# An antibody Fv against a NifU domain, round by round

Our target was the NIF system FeS cluster assembly NifU C-terminal domain-containing protein from Actinomycetota.

Target sequence: MGAPGDMRSRVENALNKVRPALKADGGDARVVECDEEKGKVSIEMLGACGGCPLSQLDFAYAIESLIRREVPEVRDIVAV

Starting antibody, numbered sequentially along each chain: VH: EVQLVQSGAEVKKPGSSVKVSCKASGYYIDLFRLHWVRQAPGQGLEWIGEIMVYDGSTKYNQKFKDRATLTVDKSTSTAYMELSSLRSEDTAVYYCARGSFSAGPGVLSVWGQGTLVTVSS VL: DIQMTQSPSSVSASVGDRVTITCKASQSISNYLAWYQQKPGKSPKLLIYKANNLQSGVPSRFSDSGSGTDFTLTISSLQPEDFATYFCQQYYRLPLTFGGGTKVEIK

Here is the predicted structure of the unmutated complex.
Amino acid sequence: MGAPGDMRSRVENALNKVRPALKADGGDARVVECDEEKGKVSIEMLGACGGCPLSQLDFAYAIESLIRREVPEVRDIVAV
Amino acid sequence: EVQLVQSGAEVKKPGSSVKVSCKASGYYIDLFRLHWVRQAPGQGLEWIGEIMVYDGSTKYNQKFKDRATLTVDKSTSTAYMELSSLRSEDTAVYYCARGSFSAGPGVLSVWGQGTLVTVSS
Amino acid sequence: DIQMTQSPSSVSASVGDRVTITCKASQSISNYLAWYQQKPGKSPKLLIYKANNLQSGVPSRFSDSGSGTDFTLTISSLQPEDFATYFCQQYYRLPLTFGGGTKVEIK
């Protein structure tokens, strides 16, 4: 991991890879909780299509995968 | 800037295959589905299928499922659509298009410029 | 498959006219309908999604009404840049399906 700073800062830096596309579509993602001792991160996805018939879980899984790859000290991650 | 840039026009003989590329830039491609849609000359739009870039999973219009193959190379940010056993009625402009986060994964918010595939003897 | 029937196939109109285009689904799609604009030689451009939501950057003269099976795109005052072909599309279930298109031409 080349990024300086604590785990929250590294998670924020990783999320910046997806924010431009989310914001262009009227959405965003933000860190809600970051427990460095337990390696636990919670991320909120803002502006997703509520109730859309096709799968919405793809975004959560893709964001979780990105964070695990970029911030390997994260052991538990939930994106909602 | 979010962009989808497709490979150039192709002329093919019946019975052959074509592979069209779609290079994505300006966004994290794993986050979105990429769709392929075609438009025969002077005609409407026809959905071929989609690929979820994150895990490579695909869904196809049943009309094409035996002839179309969708793939993605994450290292080059490039999606591919291959259509085999070409016939003259496959002559069309082929588009790649990206789904939307807020509008829904089936809403095509970003489109490539299109690739004309002409099938003639 | 959900069939999308679009009418009319063409409209001849003048700048300033109110233009309406209808789209009918073979079964209910709730409000999961999108509209696209396509100019000759160009790829489609998203105008409206979820029946009545304007895509960012789309002028407010474009609107949609309807739900279930019957939808109408309205251009309240046609502008020179609005001469194009318009397509509806359902995204309620796969396969994604499109209307046959409506060409809006100069009278």

Every structure here was modelled, and every effect on binding was computed from those models rather than measured.

## The outer loops and heavy-chain CDR3

Round one changed heavy-chain aspartate 30 to glutamate and light-chain tyrosine 32 to valine. The aspartate had hardly reached target Ala62 and Arg69; the tyrosine had hydrogen-bonded to the target's Gly51 backbone and rested on Cys52 and Pro53. This pair versus the start: far stronger predicted binding, making it our incumbent, the design to build on.

Glu30 formed a salt bridge with target Arg69, plausibly thanks to its extra carbon of reach, while Val32 kept only the Pro53 contact. Either change could have contributed.

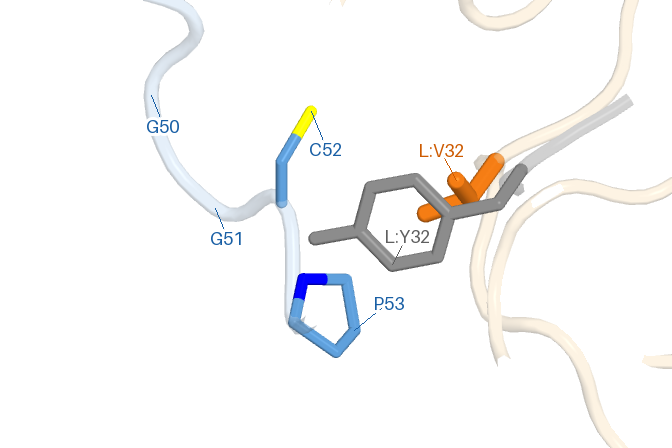
Light-chain tyrosine 32 to valine, with the old side chain gray, the new one orange and target Gly50 to Pro53 blue. Each close-up shows one of several predicted models, with close polar atoms joined by dashes; the discussion ignores those that don't recur across predictions.

Round two changed heavy-chain leucine 31 and serine 102, both to tyrosine. The leucine had nestled among target Val18, Leu22, Phe59 and Ile63, and the serine had hydrogen-bonded to the target backbone at Asp25, Gly26, Gly27 and Gly47. With these changes, predicted affinity fell sharply. No reliable pose emerged, perhaps because one or both sites lacked room for a ring.

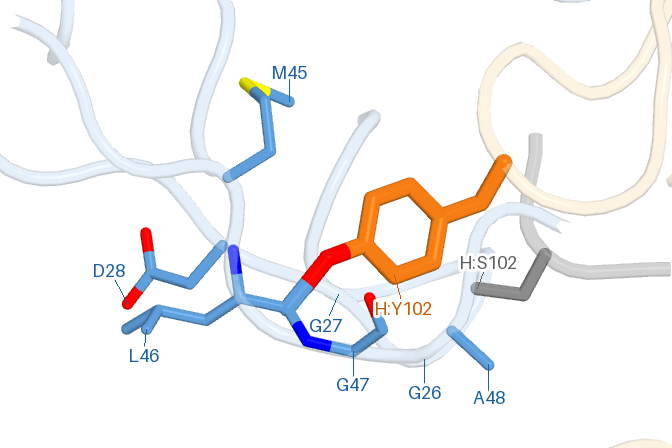
Heavy-chain serine 102 to tyrosine, near target Gly26, Gly27 and Gly47.

In round three, heavy-chain methionine 52, which lay against target Asp58, went to alanine, and light-chain asparagine 52, with no lasting contact, went to serine. Introduce these, and what you got was better predicted binding and a new incumbent. Ala52 only grazed Asp58, Ser52 stayed out of contact, and two interactions elsewhere disappeared, so the contacts did not explain the gain.

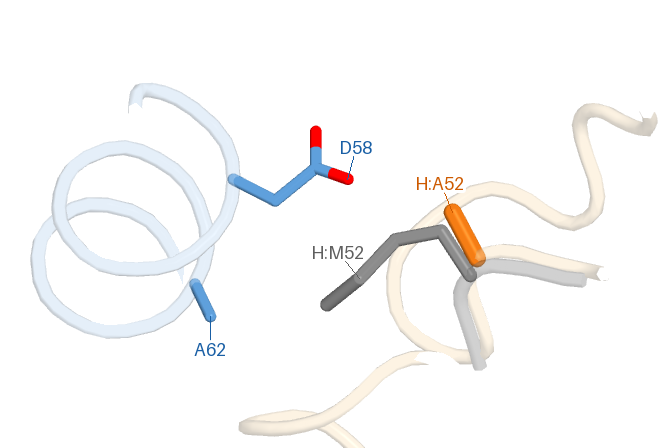
Heavy-chain methionine 52 to alanine, beside target Asp58 and Ala62.

Round four took heavy-chain phenylalanine 32, seated on target Ala21 and Phe59, to tyrosine, and heavy-chain serine 57, which had no steady partner, to alanine. These against the incumbent: weaker, by prediction. Ala57 remained unengaged, while Tyr32 kept Phe59, lost Ala21 and hydrogen-bonded to target Asp25. That bond may not have repaid the cost of stripping water from the hydroxyl.

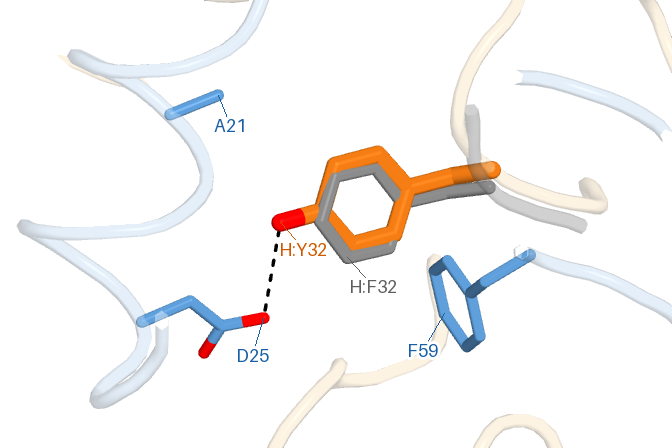
Heavy-chain phenylalanine 32 to tyrosine, among target Ala21, Asp25 and Phe59.

Round five paired heavy-chain serine 102 to tyrosine with light-chain lysine 50 to asparagine. The serine had bonded to the target's Asp25 backbone; the lysine had touched target Cys49 and bonded to the Gly50 backbone. Modified this way, the antibody's computed affinity dropped steeply. The complex was uncertain, and the tyrosine shared with round two became a likely suspect.

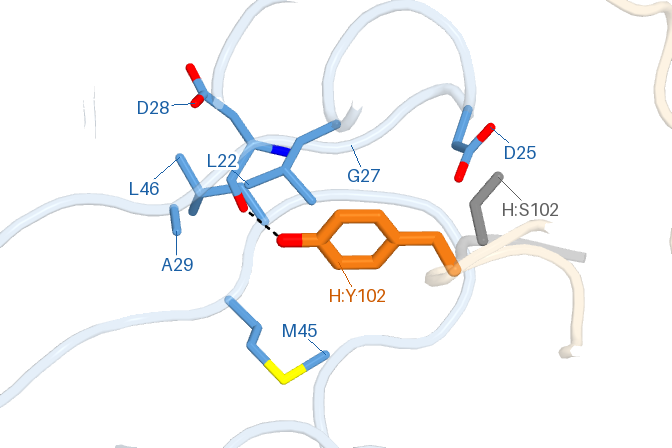
Heavy-chain serine 102 to tyrosine, near target Leu22, Asp25 and Met45.

Round six changed light-chain valine 32, on target Pro53, back to tyrosine, and light-chain arginine 93, just brushing target Leu54, to serine. What we got was a large decline in predicted binding. Tyr32 recovered its old contacts and Ser93 still brushed Leu54, but light-chain Lys50 lost target Cys49. Together with round one, this suggested that the smaller valine suited the site, although neither round isolated it.

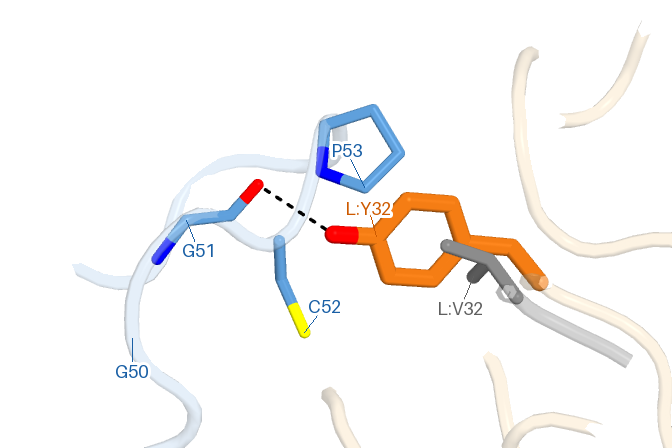
Light-chain valine 32 to tyrosine, beside target Gly50 to Pro53.

## The target's helical face

Round seven changed heavy-chain tyrosine 28 to alanine and alanine 103 to valine. The tyrosine had covered target Lys17, Val18 and Leu66 and hydrogen-bonded to Arg69; the alanine had skimmed target Cys49 and Cys52. This variant versus the incumbent: much weaker in the prediction. It had no dependable pose, so lost aromatic packing and crowding by valine both remained possible causes.

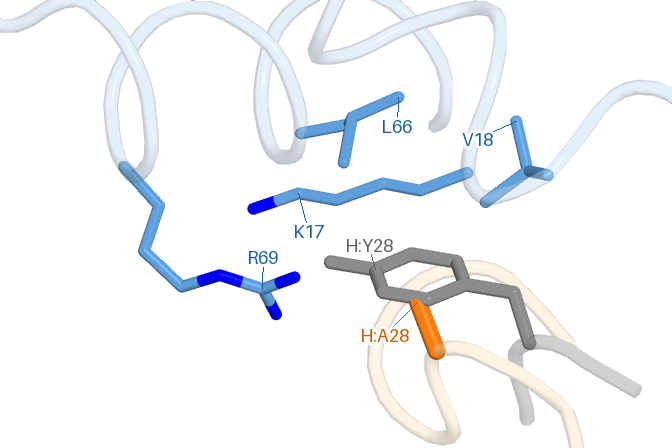
Heavy-chain tyrosine 28 to alanine, with target Lys17, Val18, Leu66 and Arg69.

In round eight, heavy-chain phenylalanine 32, on target Ala21 and Phe59, went to leucine, and heavy-chain glycine 99, without a stable contact, went to alanine. Through these changes, expected affinity fell a long way. The model could not place the antibody with confidence. Perhaps the flat ring mattered, or the loop needed glycine's backbone freedom.

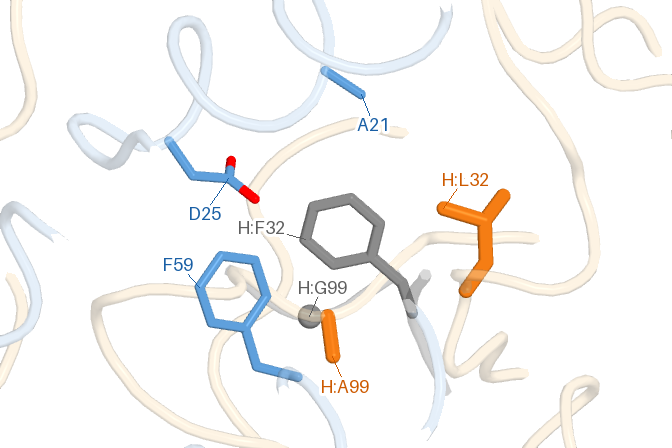
Heavy-chain phenylalanine 32 to leucine and glycine 99 to alanine, with target Ala21, Asp25 and Phe59.

## The target's cysteine-bearing loop

Round nine changed heavy-chain proline 105, against target Leu54 and Gln56, to alanine, and light-chain tyrosine 92, against target Pro53, to leucine. Make those changes, and you got far poorer modelled binding. Ala105 held Leu54 but lost Gln56, and Leu92 still met Pro53. A looser loop or the missing aromatic surface might have been responsible.

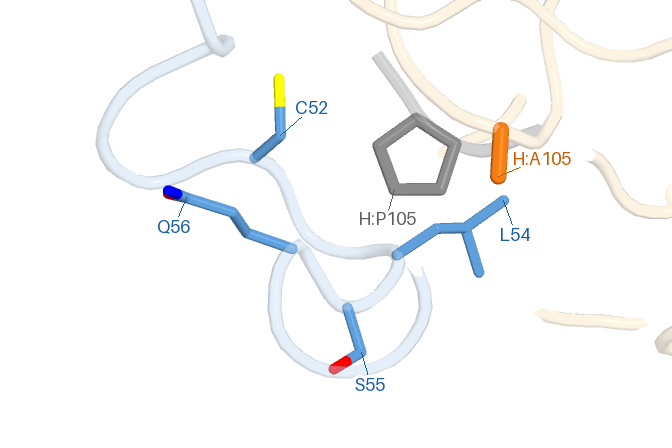
Heavy-chain proline 105 to alanine, near target Leu54, Ser55 and Gln56.

Round ten took the same proline 105 to histidine, and light-chain lysine 50, the partner of target Cys49 and Gly50, to leucine. Compared with the incumbent: far weaker predicted binding.

His105 gained hydrogen bonds with target Leu54 and Ser55, but Leu50 lacked the amine to bond with Gly50. Farther off, heavy-chain Leu31 slid from target Leu22 and Phe59 toward Ala62 and Ile63. The new bonds may have come at the expense of the overall fit.

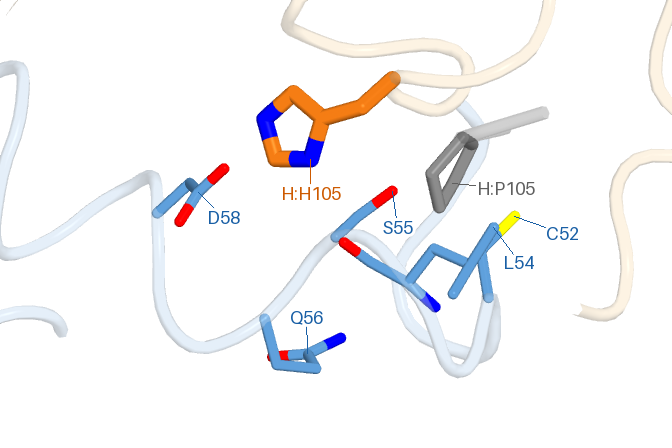
Heavy-chain proline 105 to histidine, near target Leu54, Ser55 and Asp58.

Round eleven changed heavy-chain tyrosine 27, scarcely touching target Ala21, to isoleucine, and heavy-chain proline 105, on Leu54 and Gln56, to phenylalanine. With this pair, computed affinity plunged, and no trustworthy pose appeared. Three different replacements now hinted that proline's compact, rigid ring mattered, though each had a companion change.

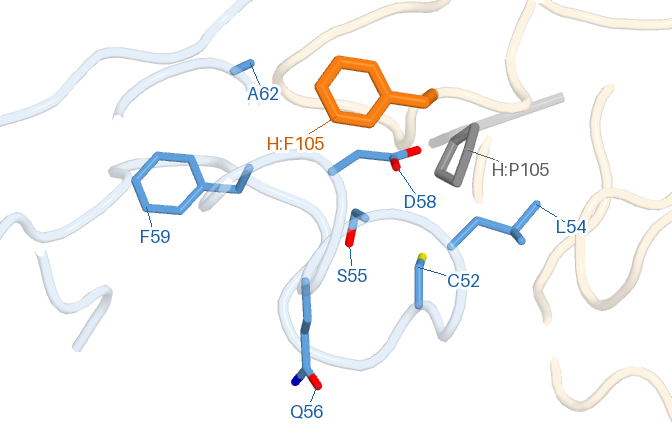
Heavy-chain proline 105 to phenylalanine, among target Leu54, Gln56, Asp58 and Phe59.

## The charged contacts and their neighbors

Round twelve changed heavy-chain arginine 98, salt-bridged to target Asp25, to threonine, and light-chain leucine 96, at the fringe of target Leu54, to arginine. What came out was a severe decline in predicted binding. The geometry was unresolved, but removing a charge partner and possibly burying a new charge were both plausible costs.

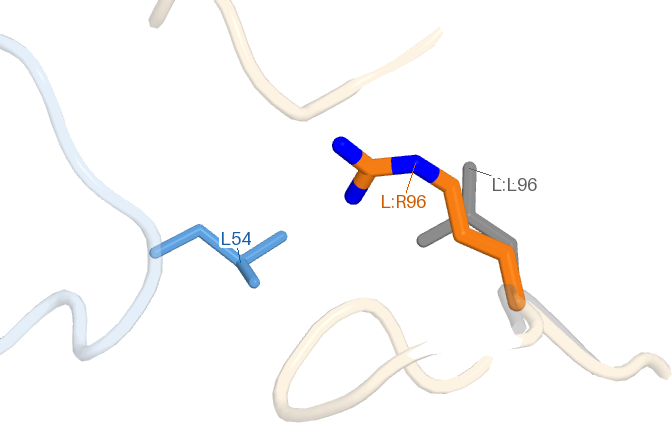
Light-chain leucine 96 to arginine near target Leu54, with the variant laid onto the incumbent's pose.

In round thirteen, heavy-chain serine 102, bonded to the target's Asp25 backbone, and light-chain tyrosine 92, on target Pro53, both went to phenylalanine. So modified, the antibody lost much of its predicted affinity. Its placement was unclear, but a third loss with a ring at 102 pointed toward crowding there.

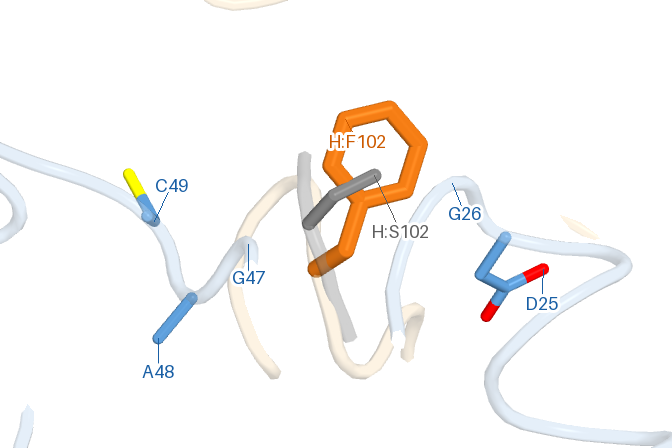
Heavy-chain serine 102 to phenylalanine near target Asp25, Gly26 and Gly47, overlaid on the incumbent's pose.

Round fourteen changed heavy-chain arginine 33 to tyrosine and arginine 98 to histidine. They had formed salt bridges with target Asp58 and Asp25, respectively. These versus the incumbent: much weaker computed binding, with no convincing pose. Tyrosine is neutral and histidine mostly so, which probably left both acids without their charge partners.

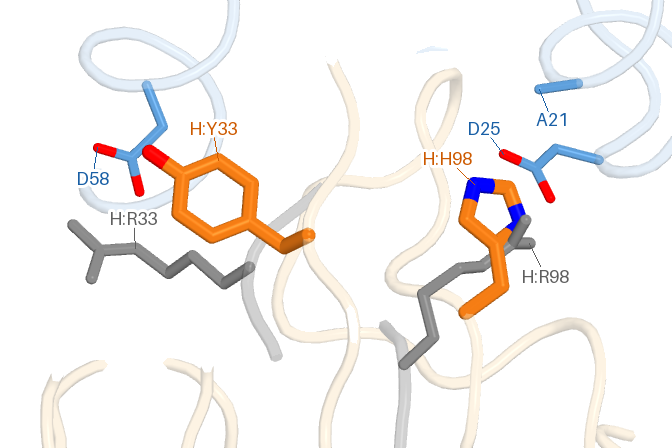
Heavy-chain arginine 33 to tyrosine and arginine 98 to histidine, with target Ala21, Asp25 and Asp58.

Round fifteen changed heavy-chain glycine 104, lightly touching target Cys49 and Cys52, and light-chain leucine 94, against target Leu54, both to serine. Put those in, and you got a steep decline in expected binding. Without a settled structure, we could only suspect a cramped loop or a lost hydrophobic contact.

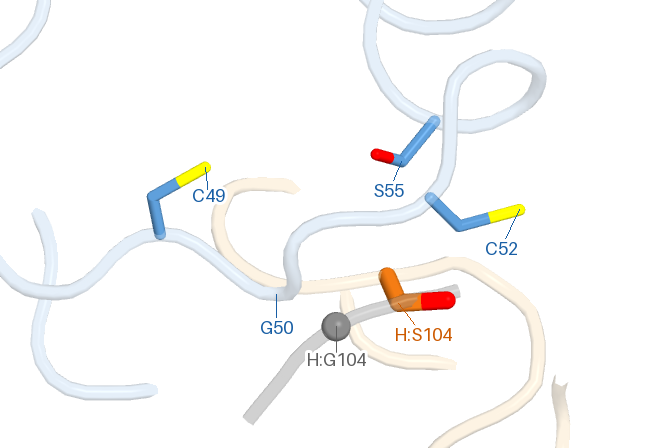
Heavy-chain glycine 104 to serine, near target Cys49, Cys52 and Ser55.

Round sixteen changed heavy-chain arginine 98 to serine and serine 100 to phenylalanine. Both had held target Asp25, by a salt bridge and a hydrogen bond respectively. Through these changes, predicted affinity fell heavily. As with every replacement of Arg98, the pose was in doubt, consistent with that bridge serving as an anchor.

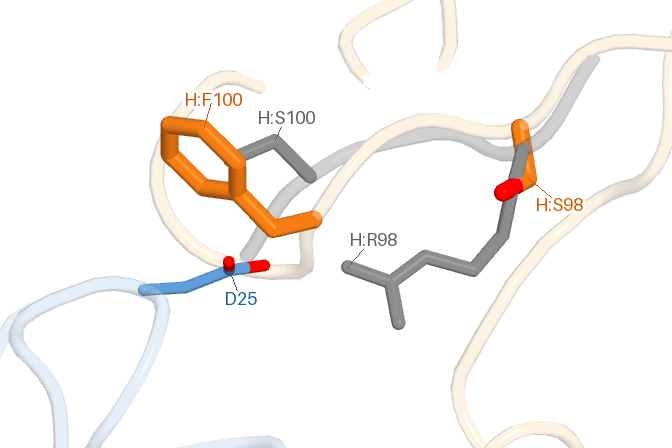
Heavy-chain serine 100 to phenylalanine and arginine 98 to serine near target Asp25, overlaid on the incumbent's pose.

Round seventeen took heavy-chain glutamate 30, paired with target Arg69, to tryptophan, and light-chain arginine 93, grazing target Leu54, to valine. With this modification, computed affinity fell. Val93 still grazed Leu54, and Trp30 lay against Arg69, where a ring may have been a poor substitute for an opposite charge.

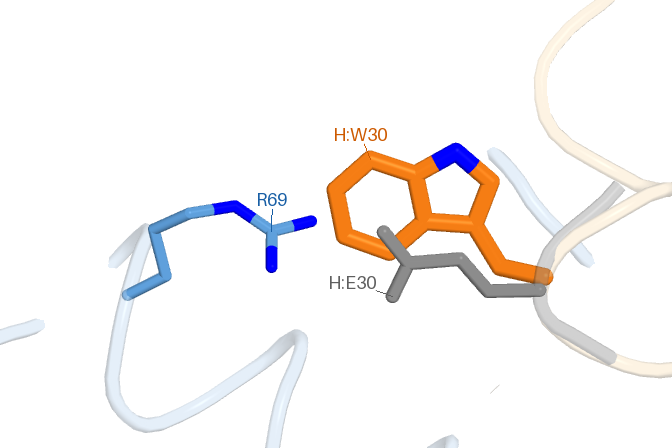
Heavy-chain glutamate 30 to tryptophan, beside target Arg69.

Round eighteen changed heavy-chain alanine 52, barely reaching target Asp58, to isoleucine, and heavy-chain serine 109, with no consistent contact, to tyrosine. Introduce these, and what you got was an improvement in predicted binding, so both were kept.

Ile52 settled against Asp58 and Tyr109 against target Asp25. Heavy-chain Phe101 gained a backbone hydrogen bond with target Cys49, though it shed some packing. Added surface around the two salt bridges may have helped, but bulk at 52 could not be the whole story, since trimming methionine there had also accompanied a gain.

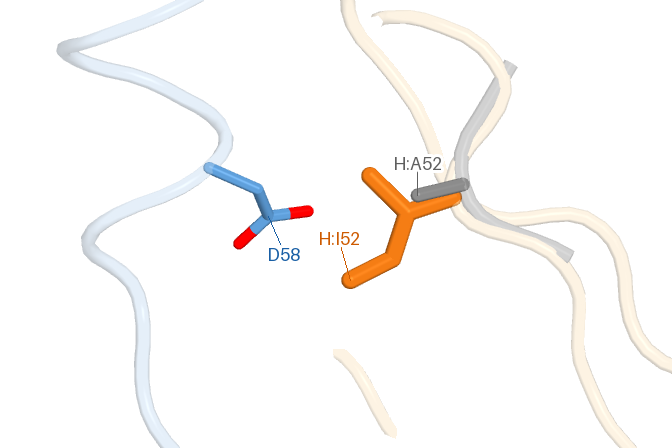
Heavy-chain alanine 52 to isoleucine, beside target Asp58.

## The whole interface

That design was the best overall, predicted to bind far more strongly than the start. It carried heavy-chain Glu30, Ile52 and Tyr109, with light-chain Val32 and Ser52.

Final sequence: VH: EVQLVQSGAEVKKPGSSVKVSCKASGYYIELFRLHWVRQAPGQGLEWIGEIIVYDGSTKYNQKFKDRATLTVDKSTSTAYMELSSLRSEDTAVYYCARGSFSAGPGVLYVWGQGTLVTVSS VL: DIQMTQSPSSVSASVGDRVTITCKASQSISNVLAWYQQKPGKSPKLLIYKASNLQSGVPSRFSDSGSGTDFTLTISSLQPEDFATYFCQQYYRLPLTFGGGTKVEIK

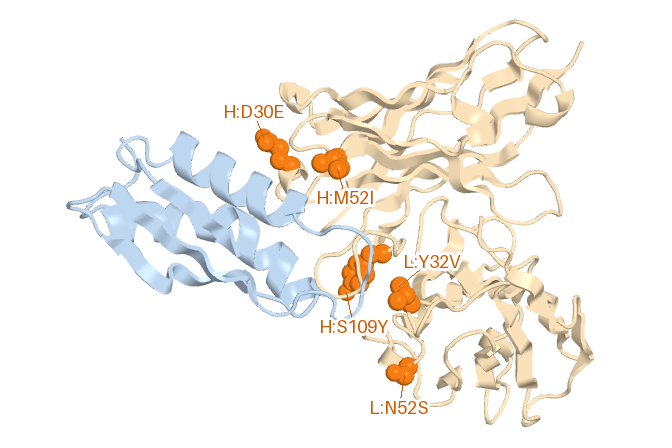
The final complex, with the target pale blue, the antibody pale orange and side chains that differ from the start as orange spheres.

So what did this target want? Changes always came in pairs, so each preference was an inference. On the helical face, the predictions favored hydrophobic and aromatic side chains: heavy-chain Tyr28, Leu31, Phe32, Tyr54 and Phe101. Around them they favored matched charges, with heavy-chain Glu30, Arg33 and Arg98 facing target Arg69, Asp58 and Asp25, and Ile52 and Tyr109 flanking the two acids.

Against the target's loops, they favored compact heavy-chain residues, namely Ser100, Ser102, Gly104 and Pro105. From the light chain, they favored a hydrogen-bond donor in Lys50, and nonpolar surface from Val32, Tyr92 and Leu94 around target Pro53 and Leu54.

They disfavored rings at heavy-chain 102, replacing Pro105 and giving up the salt bridges. And they gave no reason to chase hydrogen bonds alone, since several variants gained one and were still predicted to bind less well.